Designing a minibinder against a Streptosporangiales ATP-binding protein

A tryptophan on a helix is the most distinctive residue of this site on the target, an ATP-binding protein from Streptosporangiales. Around it lie leucines, alanines, charged side chains and a short loop.

The target sequence, which may be one domain of the protein: MSRSESLAAFLRVQAWRRLDRVESNDDGRNARSALALLDTAAYAACLPDDDPLILMLDEAGCYGPLGCEEFDPGEAATRLIRRWEGGEPHELLLAIPSVIAASG

The starting minibinder, 75 residues long: MESKKKAEELKKKLEKMIEEAKKQGIPTAAIEEIIFLLDYYSDRDPEKVTRLEYFIKAMKDIYKEEHPKFYEFLQ

Structure prediction before any mutation:
Amino acid sequence: MSRSESLAAFLRVQAWRRLDRVESNDDGRNARSALALLDTAAYAACLPDDDPLILMLDEAGCYGPLGCEEFDPGEAATRLIRRWEGGEPHELLLAIPSVIAASG
Amino acid sequence: MESKKKAEELKKKLEKMIEEAKKQGIPTAAIEEIIFLLDYYSDRDPEKVTRLEYFIKAMKDIYKEEHPKFYEFLQ
């Protein structure tokens, strides 16, 4: 699995978590989040592994210390992703290293 | 099991949504991902197909403010 595919797979898992909570009487937050994360997953799946965004995520440690592991941005960035409800796909990806750095 | 039949019905609805979204200049990438998930789970996990059906119904309201013509089409 390439780095881009691993990132997309992680995003689909997070979208699925919100999708599982969609109800007919909710305020639409879960549906908005699921759709936004699926949009970001589609964007990520099209990125080459040498894309600046992928390289930035690798440098932030999202593919492990040697860059060979499946995408895992850690708890702080996972919380960011789980709460994402809209915006441009590249904006979410850019926010991940900032959240990782801020969490220490 | 009827999950493959349900997934085909949902896929046909989503294909019509994509055609209309393209006419209106609305991004379709996320809707295409939902089709991928339906194809993937249709013979693997009937519960996931049911969840996708519920999500498809709920997502229509996302378009109400920004894309009212598309929202009207979805009704």

Every structure here is a prediction, and every effect on binding is computed from the modelled interface, not measured. Each mutant is made from the current lead, the best binder so far.

1. Problem: What does tryptophan in place of Arg51, on binder helix 3, do? Solution: It is predicted to weaken binding greatly. The arginine lies against target Trp16 and holds target Asp20 through a salt bridge and a backbone hydrogen bond. The mutant has no reliable binding pose, perhaps because a neutral ring cannot replace those polar links.

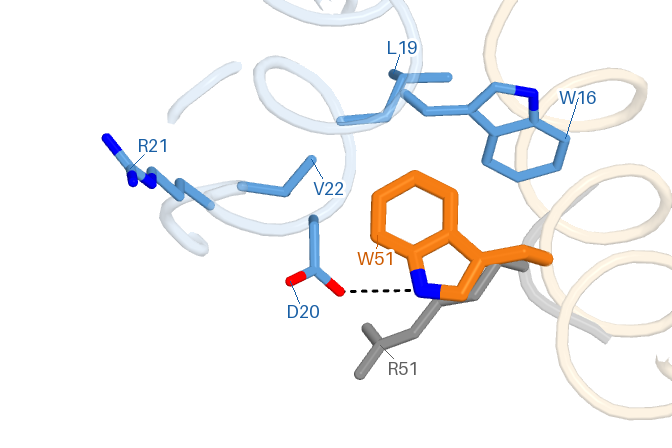
Tryptophan in place of Arg51, with the old side chain gray, the new one orange and target residues, including Trp16 and Asp20, blue. The close-ups each come from a single predicted structure, whose polar contacts are dashed; only those that persist from model to model count as bonds in the text.

2. Problem: How does histidine in place of Ala29, on binder helix 2, fare? Solution: It scores far below the starting design. The alanine only grazes target Asp39 and Ala42, and with histidine the complex becomes uncertain. There may be too little room for a ring.

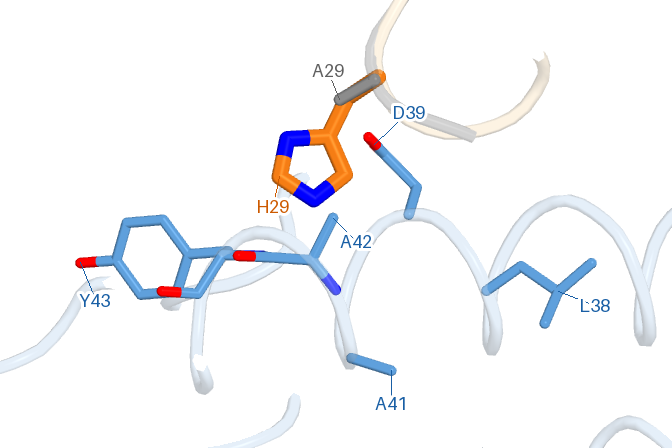
Histidine in place of Ala29, laid onto the earlier design's pose, near target Asp39 and Ala42.

3. Problem: What follows from methionine in place of Pro27, in a binder loop? Solution: Predicted affinity increases greatly, and this mutant becomes the current lead. Proline has no lasting contact, whereas the longer, flexible methionine reaches target Asp39. Binder Glu33 gains packing and a hydrogen bond with target Trp16, and binder Lys48 leaves that ring for a salt bridge with target Asp20. These gains seem to outweigh contacts lost by binder Ala30 and Tyr41.

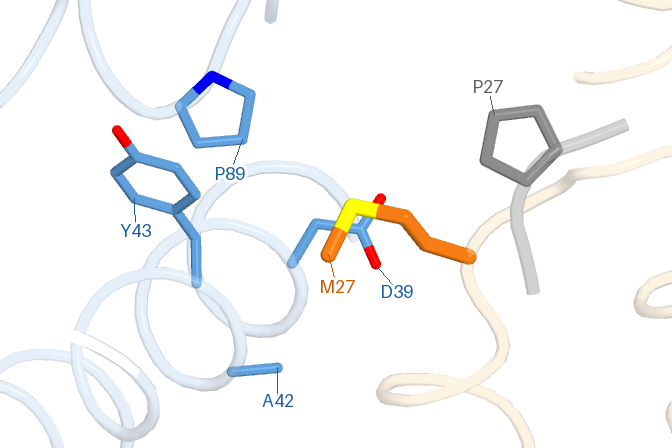
Methionine in place of Pro27, with target Asp39, Ala42, Tyr43 and Pro89.

4. Problem: What happens with tryptophan in place of Phe55, on binder helix 3? Solution: The mutation is predicted to be strongly deleterious. Phenylalanine sits in a hydrophobic patch formed by target Leu19, Val22, Ala31 and Ala34. The mutant cannot be placed with confidence, suggesting that the larger ring does not fit.

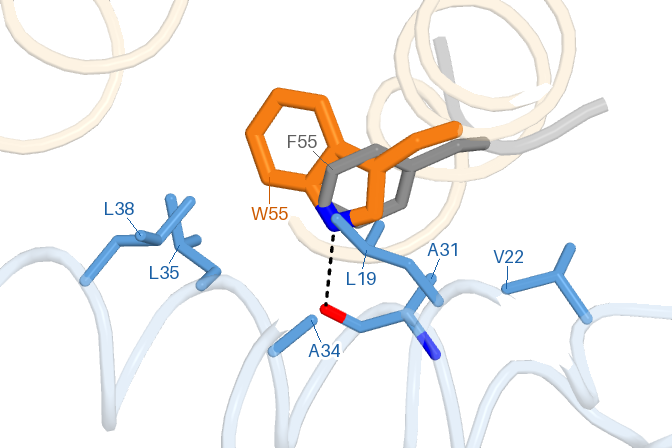
Tryptophan in place of Phe55, with target Leu19, Val22, Ala31 and Ala34.

5. Problem: How does phenylalanine in place of Met27, in the binder loop, compare? Solution: It scores far below the current lead. Both side chains touch target Asp39, but binder Glu33 loses its contacts with target Trp16 and Leu38, while binder Leu37 and Tyr41 meet that tryptophan instead. A rigid ring may seat the binder differently from a pliable methionine.

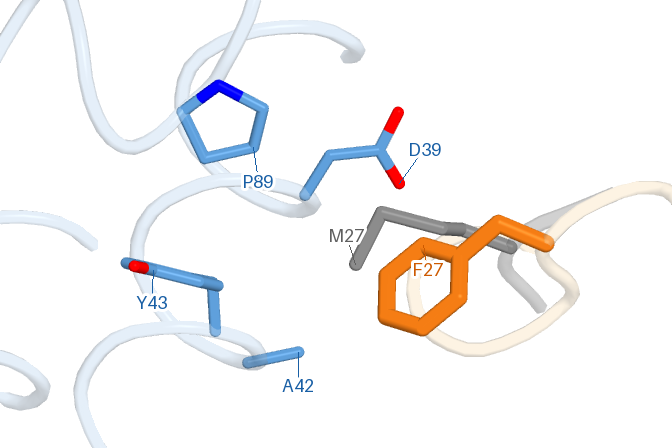
Phenylalanine in place of Met27, with target Asp39 and Tyr43.

6. Problem: What is the effect of lysine in place of Glu33, on binder helix 2? Solution: Predicted affinity decreases sharply. Glutamate forms a salt bridge with target Arg12 and a hydrogen bond with target Trp16. Lysine gives no dependable pose, plausibly because it faces the arginine with a like charge and cannot accept the hydrogen bond.

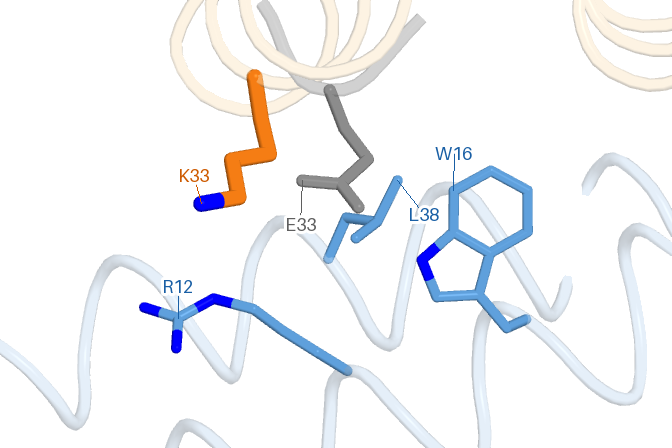
Lysine in place of Glu33, with target Arg12, Trp16 and Leu38.

7. Problem: What about asparagine in place of Tyr54, on binder helix 3? Solution: It is computed to be highly unfavorable. Tyrosine rests on Glu23 and Ser24 of the target loop, while asparagine, probably too small to cover them, merely brushes target Val22. Binder Glu33 also loses its hold on target Trp16.

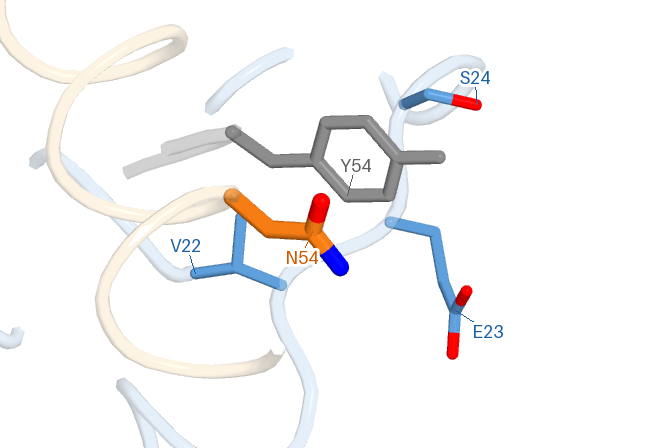
Asparagine in place of Tyr54, with target Val22, Glu23 and Ser24.

8. Problem: What does glycine in place of Leu52, on binder helix 3, do? Solution: It is predicted to weaken binding. Leucine meets target Leu19, and glycine has no side chain to keep that hydrophobic contact. Glycine may also loosen the helix.

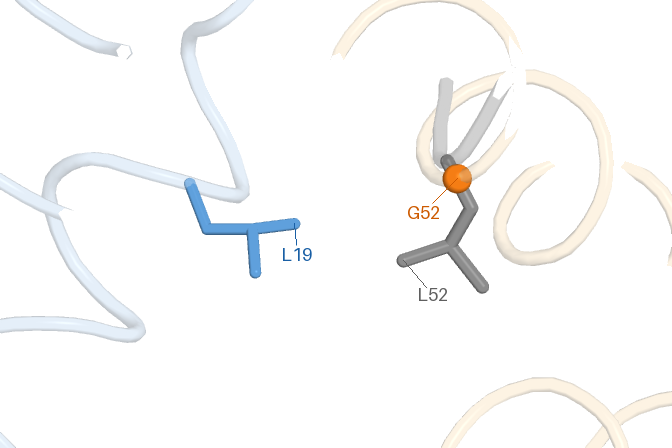
Glycine in place of Leu52, with target Leu19.

9. Problem: How does aspartate in place of Glu33, on binder helix 2, fare? Solution: It scores below the current lead. Aspartate keeps the salt bridge to target Arg12 and the hydrogen bond to target Trp16, but no longer lies against the ring. Glutamate's extra methylene therefore seems to matter alongside its charge.

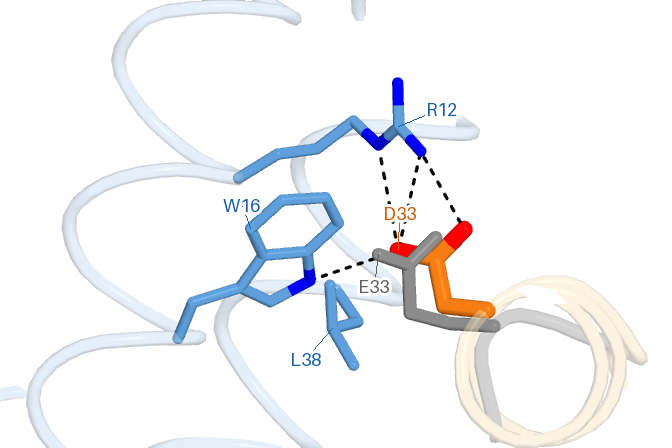
Aspartate in place of Glu33, with target Arg12, Trp16 and Leu38.

10. Problem: What comes of glutamate in place of Ile62, on binder helix 3? Solution: A large drop in affinity is predicted. Isoleucine nestles against target Ala31, Arg32 and Leu35, and the mutant finds no convincing pose. Burying a charge there probably costs more than the nearby arginine can repay.

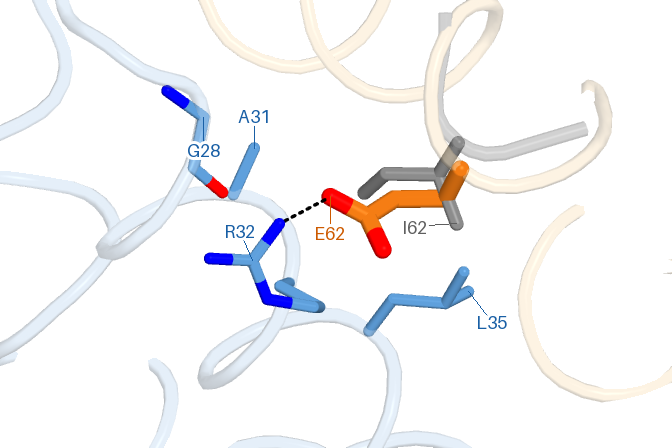
Glutamate in place of Ile62, with target Ala31, Arg32 and Leu35.

11. Problem: What happens with tyrosine in place of Glu65, on binder helix 3? Solution: The mutation is predicted to be strongly deleterious. Glutamate pairs with target Arg32, whereas neutral tyrosine makes no stable contact, and binder Glu33 parts from target Trp16. The salt bridge may anchor this end of the helix.

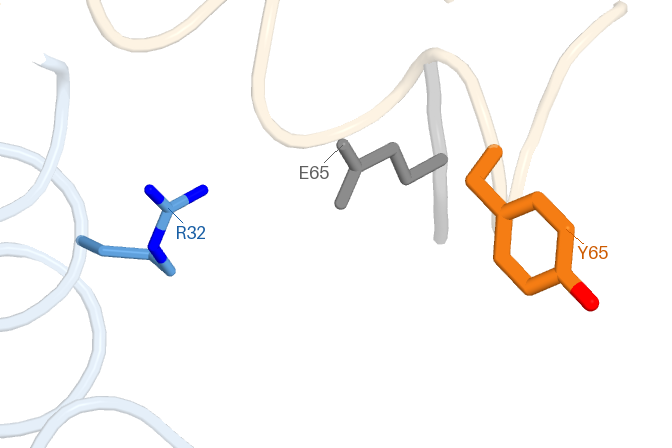
Tyrosine in place of Glu65, with target Arg32.

12. Problem: How does tyrosine in place of Arg51, on binder helix 3, compare? Solution: It scores far below the current lead. The arginine now hydrogen-bonds to the backbone of target Asp20 and Val22. Tyrosine, like tryptophan, leaves the pose unresolved, which suggests that the position needs arginine's reach and multiple hydrogen-bond donors.

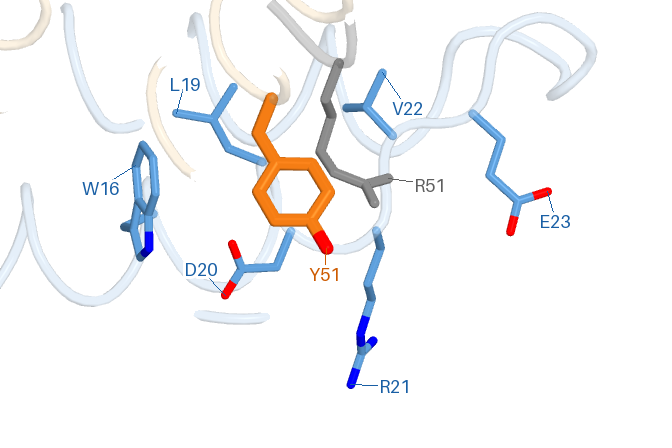
Tyrosine in place of Arg51, with target Asp20, Val22 and Glu23.

13. Problem: What is the effect of arginine in place of Lys48, on binder helix 3? Solution: Predicted affinity decreases. The salt bridge to target Asp20 survives, so the local contact does not explain the result. Farther away, binder Glu65 loses its pairing with target Arg32, which may contribute.

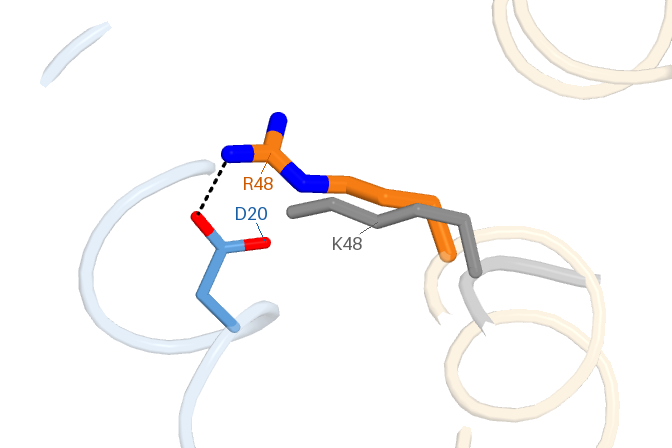
Arginine in place of Lys48, with target Asp20.

14. Problem: What about isoleucine in place of the same binder Lys48? Solution: It is predicted to weaken binding greatly. The salt bridge to target Asp20 disappears, and isoleucine only skims target Trp16. Given the milder loss with arginine, positive charge appears to matter here.

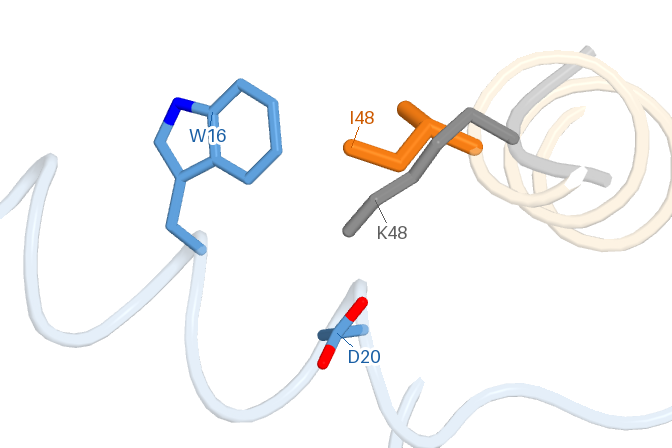
Isoleucine in place of Lys48, with target Trp16 and Asp20.

15. Problem: What follows from leucine in place of Tyr54, on binder helix 3? Solution: It is computed to be unfavorable. Leucine keeps the contact with target Ser24 but loses target Glu23. It costs less than asparagine, consistent with a benefit from covering more of the loop.

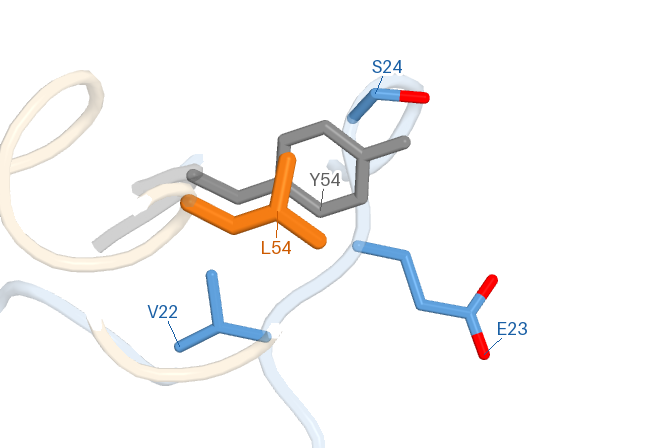
Leucine in place of Tyr54, with target Val22, Glu23 and Ser24.

16. Problem: What does threonine in place of Ile34, on binder helix 2, do? Solution: It is predicted to strengthen binding, and joins Met27 in the current lead. Neither the isoleucine it replaces nor the threonine touches the target steadily, so the effect is probably indirect. Binder Met59 and Tyr63 gain contact with target Leu35, while binder Glu33 trades its salt bridge with target Arg12 for packing. The smaller side chain may let the helices settle differently.

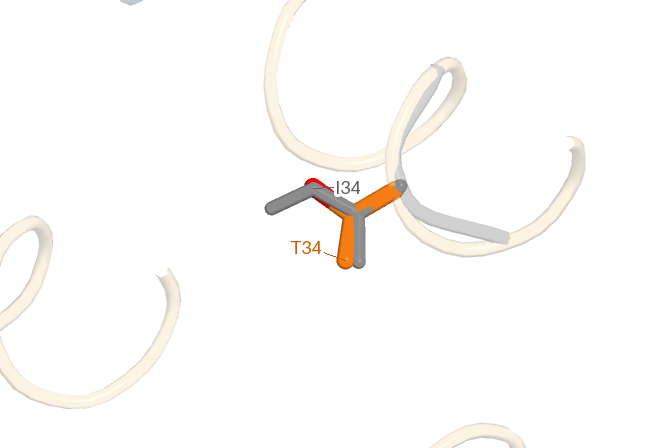
Threonine in place of Ile34, with no target residue close enough to be drawn.

17. Problem: How does glutamate in place of Ala58, on binder helix 3, fare? Solution: It is predicted to be about neutral and is not carried forward. Alanine hardly reaches target Ala31; glutamate presses against it but brings a like charge near target Asp26. The two effects may cancel.

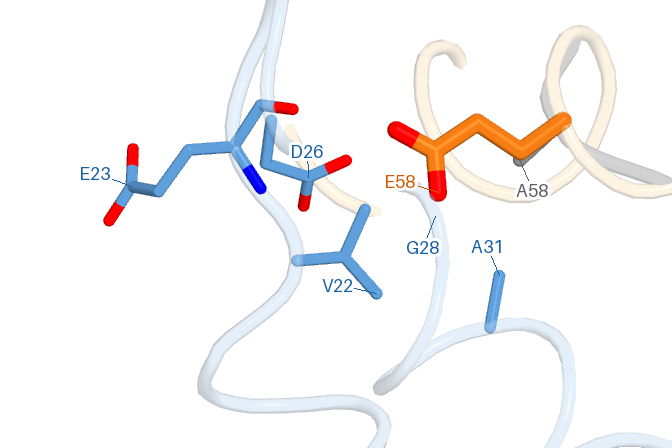
Glutamate in place of Ala58, with target Asp26 and Ala31.

The best design overall has methionine in place of Pro27 and threonine in place of Ile34. It scores far above the start, and its interface is predicted with confidence.

Its sequence: MESKKKAEELKKKLEKMIEEAKKQGIMTAAIEETIFLLDYYSDRDPEKVTRLEYFIKAMKDIYKEEHPKFYEFLQ

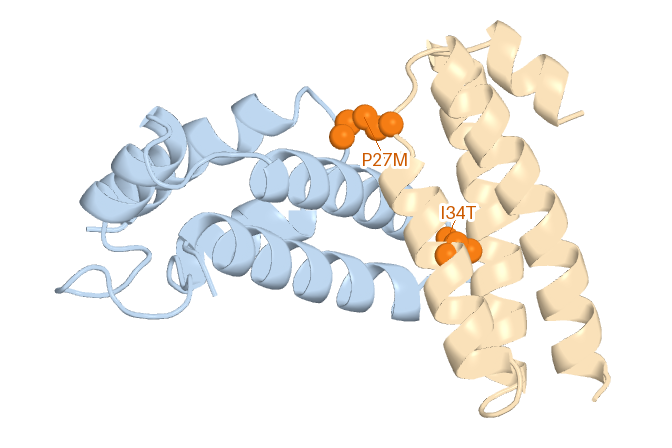
The whole final complex, with the target pale blue, the binder pale orange and the side chains that differ from the start as orange spheres.

The predictions favor a binder whose helix 3 supplies a closely fitted hydrophobic center: Leu52, Phe55 and Ile62 cover the patch around target Leu19, Ala31 and Leu35, supported by binder Met59 and Tyr63. Around it they favor specific polar partners: binder Glu33 for target Arg12 and Trp16, binder Lys48 for target Asp20, binder Arg51 for the target backbone at Asp20 and Val22, and binder Glu65 for target Arg32. They also prefer a broad ring at binder position 54, flexible methionine at 27 and threonine at 34.

In the binder, the predictions argue against larger rings at 29 and 55, aromatics at 27 and 51, a negative charge at 62, and losing or reversing the charge at 33, 48 or 65. Trimming positions 52 or 54 lowers predicted affinity, as do even the charge-preserving swaps at 33 and 48.